# Engineering a nanobody against endonuclease III

The target was endonuclease III from Candidatus Spechtbacteria: MATQEQKRALAILEKMKAAYPSAQIALQYSTPMQLLCAVIMSAQTTDEQVNKVNESLFKKYKSVRDFASVDESVFEKEISSVNFFRNKARNIVKTARIVQEKYNGAVPRTIDELVELPGVGRKTANIVLWELHGVIAGVVVDTHVKRVSLALGFTKNKDPVKVEQDLMRLFPQKEWGMIGHYFQAYGRTVLRARGKPLMEDFLKQE

The starting nanobody, numbered sequentially rather than by antibody convention, was: QVQLQESGGGLVQAGGSLRLSCAASGNNYVLGYAGWYRQAPGKEREFVAAIPRSGSANYADSVKGRFTISRDNAKNTVYLQMNSLKPEDTAVYYCASGFRAYWGQGTQVTVSS

This is the structural model for those sequences.
């Protein structure tokens, strides 16, 4: 039986689903290893810049084997416009080799397996689990998600780990993978960090 | 446990069309990266099409322009629209999720001359 707080949270989420039917990950990819590569590249780099590099890169690298077989120094040069590209290139190539050798070319399905891969922390792991496997270990909390969660009364915490825990308590697990995308859309349109809202705040009409 | 259920197979004349559906179910499971594979008698299972949750679909060369993969995330379902069918398309078609982590039981597609 859902609590009153959980019922309110779900009602707000349903309004967001209606308002933002196109909410989704901004990173472009076609294969599982391309997704993992893109998310590793996106650390401290805009999704726009990652997509720009990957427009040509992903014509060359598609399968796990493609990524696993490239020389690190070659790959490093191909992503050199991305922040921290030397570390990212090493991590991507090493991660691809582990996926090929230990996991038979299939990106792992658990948080514990994913976080052991070079360059993969909890945030990256949750993005990958949601996008590839439909298995969700948590909620991805960025600055938009934190700000929106505070504004809607879903949390009183400023710590992303505690914000994640509060959201996991409020929403059923099947919703965790999309919460970030909906909250980012609401935050960019209705509840901006600065300036006037672009749209009337329909979520506060209870 | 995750379950994938295919439907929509059958017998069709060459040049005809079929639409396959694959519904995913399971405790808190939401369909992720999904695809279709097929296996003709005496042959190995081969890739047909795949669709990311939010990316561009991929197709085997043998089906490009004739087959379209799509998804309805609200229904936790992936579809394969098969047009201009050929006898060579005759196979058991399998839905797969999580990049070959979960498989359906398969549905027979038979294309007669």
């Amino acid at each position: 039986m859902a609590t009153q707080e959980q019922k309110r949270a779900l009602a707000i989420l349903e309004k967001m689903k209606a308002a933002y039917p196109s909410a989704q990950i901004a990173l472009q990819y076609s294969t599982p290893m391309q997704l993992l590569c893109a998310v590793i590249m996106s650390a401290q780099t805009t999704d726009e810049q990652v997509n720009k590099v990957n427009e040509s890169l992903f014509k060359k690298y598609k399968s796990v084997r493609d990524f696993a077989s490239v020389d690190e120094s070659v790959f490093e040069k191909e992503i050199s416009s991305v922040n921290f590209f030397r570390n990212k290139a090493r991590n991507i190539v090493k991660t691809a080799r582990i996926v090929q050798e230990k996991y038979n070319g299939a990106v792992p399905r658990t948080i514990d397996e994913l976080v052991e891969l070079p360059g993969v922390g909890r945030k990256t792991a949750n993005i990958v689990l949601w996008e590839l496997h439909g298995v969700i270990a948590g909620v991805v909390v960025d600055t938009h998600v934190k700000r929106v969660s505070l504004a809607l009364g879903f949390t009183k915490n400023k710590d992303p780990v505690k914000v994640e825990q509060d959201l996991m308590r409020l929403f059923p697990q099947k919703e965790w993978g999309m919460i970030g995308h909906y909250f980012q859309a609401y935050g960019r349109t209705v509840l901006r960090a600065r300036g006037k809202p672009l749209m009337e705040d329909f979520l506060k009409q209870e | 446990q995750v379950q994938l259920q295919e439907s929509g197979g059958g017998l069709v004349q060459a040049g005809g069309s079929l639409r396959l559906s694959c519904a995913a179910s399971g405790n808190n499971y939401v369909l992720g990266y999904a695809g279709w594979y097929r296996q003709a008698p005496g042959k190995e299972r081969e890739f047909v099409a795949a669709i990311p949750r939010s990316g561009s679909a991929n197709y085997a060369d043998s089906v490009k322009g004739r087959f379209t993969i799509s998804r309805d995330n609200a229904k936790n379902t992936v579809y394969l629209q098969m047009n201009s069918l050929k006898p060579e398309d005759t196979a058991v078609y399998y839905c797969a999720s999580g990049f070959r982590a979960y498989w359906g039981q398969g549905t027979q597609v038979t294309v007669s001359s």

All structures and binding outcomes below were computed, not measured.

## 1. F99E/Y102D

The modelled interface after F99E/Y102D was plausibly far more stable, and this variant became the best design so far. Both changes lay in the binder's third binding loop, CDR3. Y102 had only grazed target R109, whereas D102 formed a salt bridge with it. F99 had rested against target P32 and A106, and E99 retained only P32.

Binder S54 and G98 lost hydrogen bonds to the target. The new charge pair may have outweighed these losses, but neither change was tested alone.

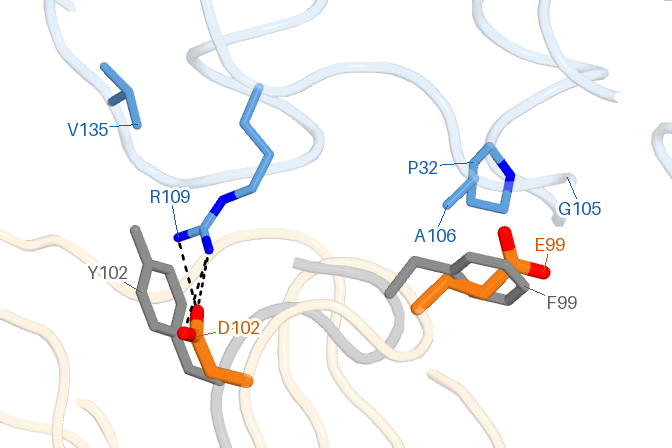
F99E/Y102D near target P32, A106 and R109, with old side chains gray, new ones orange and target residues blue. The close-ups each come from a single predicted structure, whose polar contacts are dashed; some don't hold up in repeat predictions, and the text doesn't count them.

## 2. E99L

In the computational screen, E99L was predicted to weaken binding greatly. Leucine kept the glutamate's contact with target P32 and added A106 and V107. Elsewhere, binder Y29 left target G134, and binder R53 lost its hydrogen bond to the backbone of target W130. Extra hydrophobic packing apparently could not replace the acid.

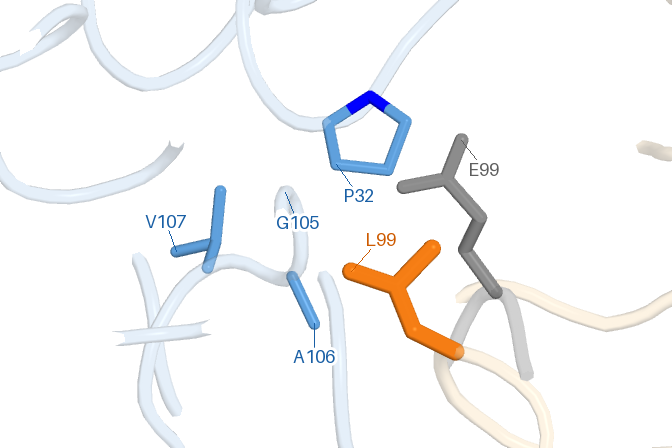
E99L beside target P32, A106 and V107.

## 3. G98A/E99K

With G98A/E99K in CDR3, predicted binding suffered severely. Like glycine, A98 only brushed the target, while K99 gave up the packing against target P32. Binder N28 also lost hold of target Q173, and binder R53 lost its bond to target W130. Either the added methyl group or the charge reversal could have been responsible.

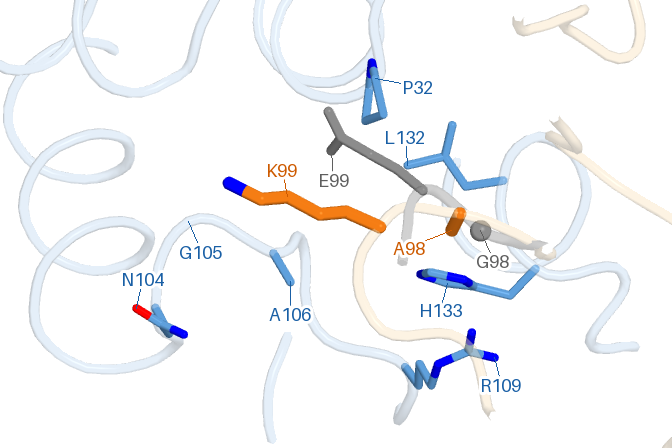
G98A/E99K near target P32, A106, L132 and H133.

## 4. Y33E

The interface after Y33E was predicted to be far less stable. In CDR1, the tyrosine had lain against target T31, P32 and L132 while its backbone hydrogen-bonded to those of E131 and L132. The variant could not be placed reliably on the target, suggesting that a flexible, charged side chain was a poor substitute for the ring.

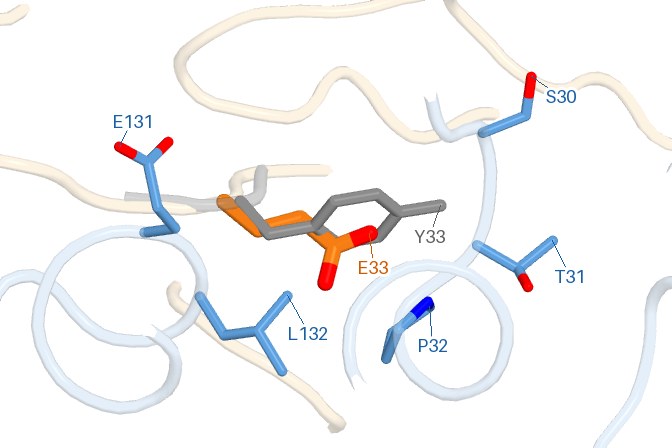
Y33E with target T31, P32, E131 and L132.

## 5. R53P/E99N

R53P/E99N was predicted to weaken binding sharply. R53, in CDR2, had contacted target W130 and E131 and hydrogen-bonded to the W130 backbone, while binder E99 had met target P32. Proline cannot donate that bond, and asparagine carries no charge. No dependable binding arrangement emerged, and the two effects could not be separated.

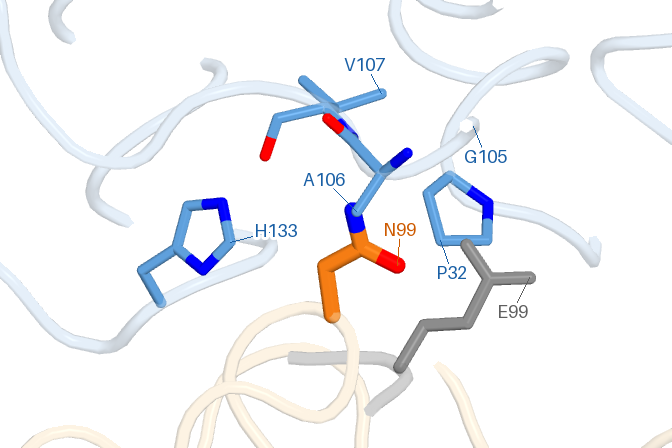
E99N near target P32, A106 and V107, with the variant laid onto the earlier design's pose.

## 6. G98Q

For G98Q, computed binding suffered. Glycine had skimmed target L132 and H133, whereas glutamine reached target P32, A106 and V107 and hydrogen-bonded to the V107 backbone. Binder S97 gained a bond to target R109, but binder E99 and A101 lost their packing and D102 its salt bridge. The added side chain seemed to gain its contacts at its neighbours' expense.

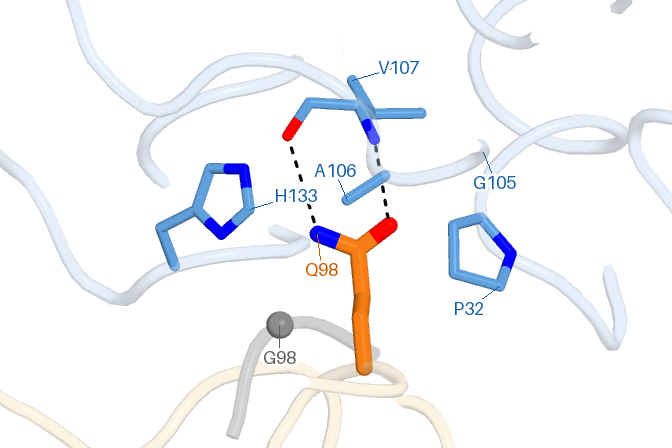
G98Q near target P32, A106 and V107, with the old binder laid onto the new pose.

## 7. Y33F

After Y33F, the modelled interface was plausibly less stable. Phenylalanine preserved both the packing against target T31, P32 and L132 and the backbone hydrogen bonds, so local contacts did not explain the cost of removing the hydroxyl. Elsewhere in CDR1, however, binder N28 and Y29 lost contact with target Q173 and G134, respectively.

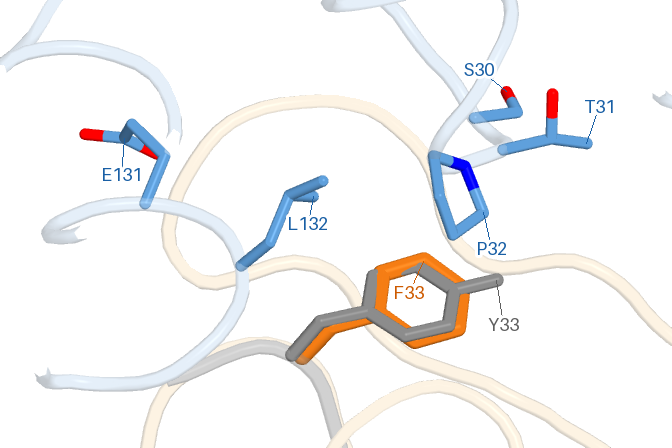
Y33F beside target T31, P32 and L132.

## 8. R100T

The screen predicted that R100T would weaken binding. This CDR3 arginine had hydrogen-bonded to the backbone of target G105, whereas threonine simply lay against target A106. The shorter side chain probably could not reach the same backbone carbonyl.

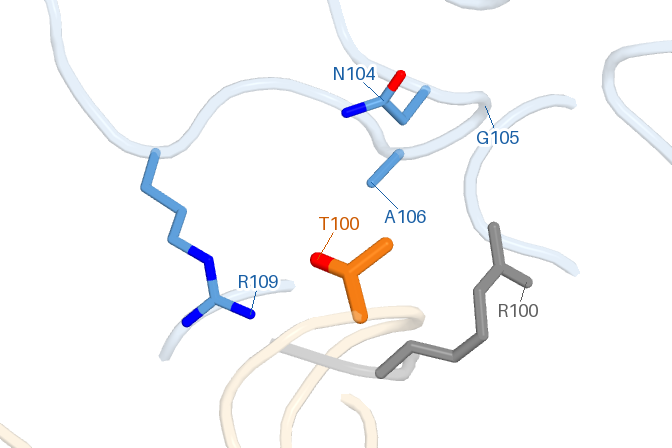
R100T near target G105 and A106.

## 9. Y33W/S54H

With Y33W/S54H, predicted binding fell steeply. W33 kept the backbone pairing and the contacts with target P32 and L132, and hydrogen-bonded to the backbone of target S30, but lost T31. In CDR2, H54 touched target Q24 as serine had. Binder N28 lost its bond to target Q173, and binder R53 its packing against target E131. Either larger side chain may have disturbed the fit.

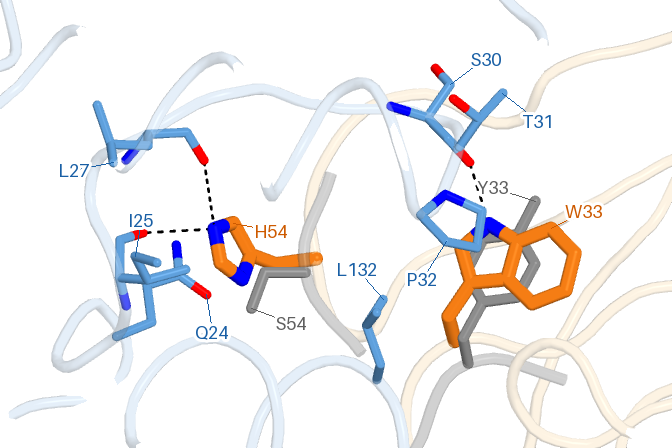
Y33W/S54H near target Q24, S30, T31, P32 and L132.

## 10. D102E

The modelled interface after D102E was plausibly about as stable as before, and aspartate was retained. The longer glutamate lost the salt bridge to target R109 and found no steady partner. Binder S56 gained a backbone hydrogen bond with target Y29, while the binder's own Y29 left target G134. A fixed salt bridge thus appeared dispensable, at least while the negative charge remained.

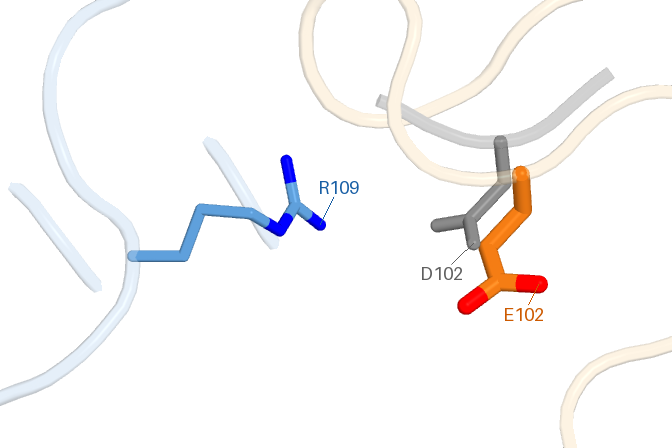
D102E with target R109.

## 11. Y29F/S54E

Y29F/S54E was computed to weaken binding substantially. In CDR1, F29 made only glancing contact with target G134, where tyrosine had packed. E54 still met target Q24, but neighbouring binder R53 lost its bond to target W130 and its packing against E131. Binder E99 gained a bond to the backbone of target V107. Repulsion between the new acid and target E131 was one possible cause, and the missing hydroxyl another.

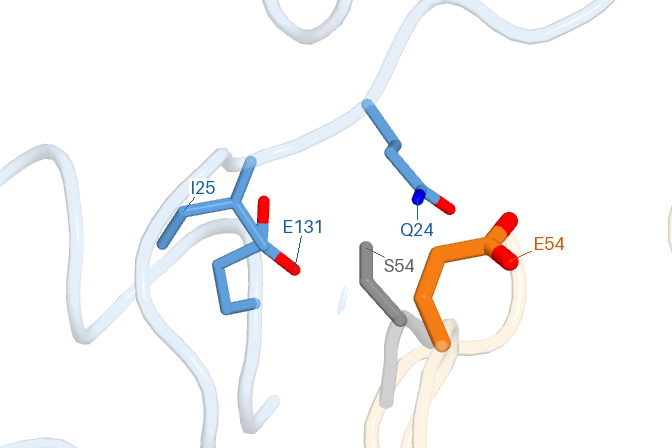
S54E near target Q24, I25 and E131.

## 12. N28L

For N28L, predicted binding was essentially unaffected, and the change was not kept. Leucine gave up this CDR1 position's hydrogen bond to target Q173 but lay against both Q173 and K174. Binder N58 gained packing against target S30, while binder Y29 lost its packing and R53 its hydrogen bond. These gains and losses may have cancelled.

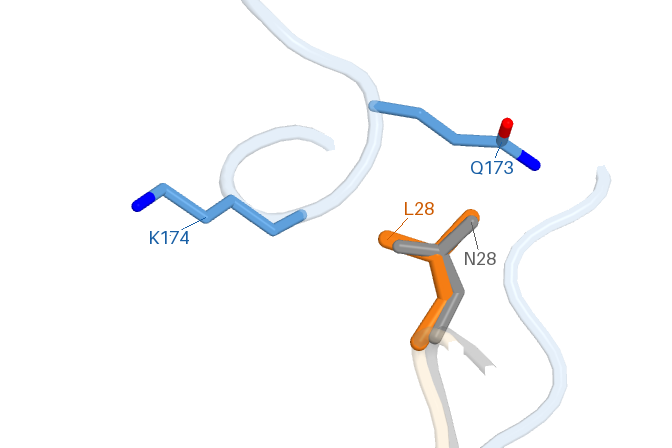
N28L beside target Q173 and K174.

## 13. P52K

The interface after P52K was expected to be less stable. In CDR2, lysine kept proline's contact with target Y29 and added a hydrogen bond to its backbone. The binder shifted, gaining contacts through its Y33 and S97 but losing those of its N28 and Y29. The rigid proline may have helped maintain a more favorable orientation.

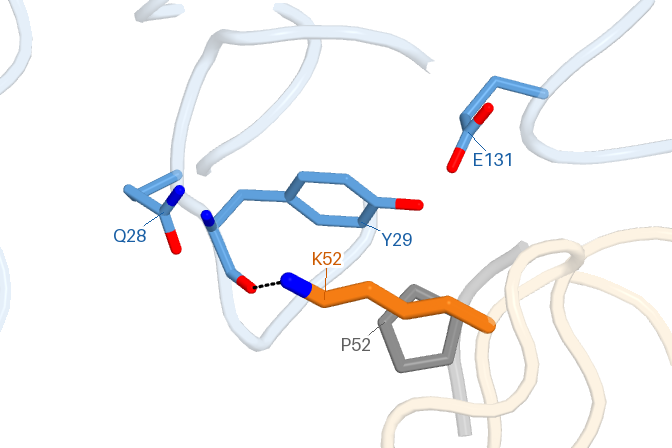
P52K near target Q28, Y29 and E131.

## 14. G98Y

In the screen, G98Y was predicted to weaken binding. Where glycine had scarcely met the target, tyrosine contacted target P32, V107, L132 and H133 and hydrogen-bonded to the V107 backbone. Binder S56 gained a backbone bond, but binder N28 and Y29 lost their contacts. As with glutamine, filling this space appeared to cost interactions elsewhere.

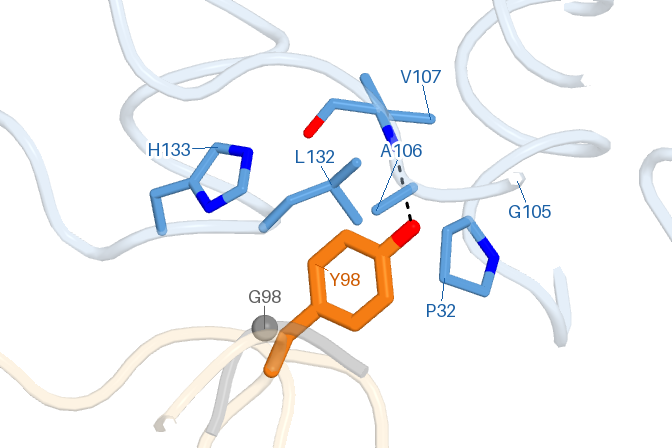
G98Y among target P32, V107, L132 and H133.

## 15. E99D

With E99D, predicted binding improved, and this variant became the best design so far. Aspartate retained the contact with target P32, added A106 and hydrogen-bonded to the backbone of target V107. Shortening the side chain by one methylene probably positioned the carboxylate better while preserving its charge.

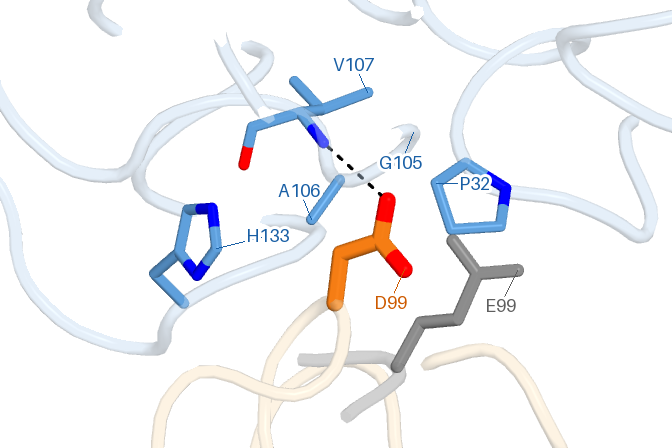
E99D beside target P32, A106 and V107.

## The final design and the target's preferences

The best design overall carried F99D/Y102D relative to the start: QVQLQESGGGLVQAGGSLRLSCAASGNNYVLGYAGWYRQAPGKEREFVAAIPRSGSANYADSVKGRFTISRDNAKNTVYLQMNSLKPEDTAVYYCASGDRADWGQGTQVTVSS

It was predicted to bind far better than the starting nanobody, and its interface was modelled with confidence.

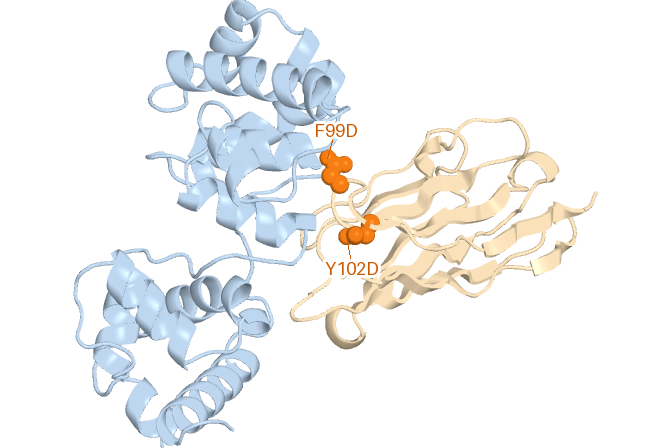
The final complex, with the target pale blue, the binder pale orange and the side chains of F99D/Y102D as orange spheres.

In CDR3, the predictions favored a short acid at binder position 99, facing target P32, A106 and the V107 backbone. They also favored glycine at 98 and arginine at 100, which reached the backbone of target G105. Either acid served at 102, near target R109.

In the other loops, they favored tyrosine at binder position 33, against target T31, P32 and L132, and proline at 52, against target Y29. Binder Y29, R53 and S54 also contacted the target, but were changed only alongside other residues, leaving their individual importance uncertain. Binder position 28 accepted asparagine or leucine.

The changes to avoid were bulk at 98, loss of the acid at 99, and the tested replacements of Y33, P52 and R100. Several variants added local contacts yet were predicted to bind less well, so a new contact was most promising when it left the rest of the interface largely intact.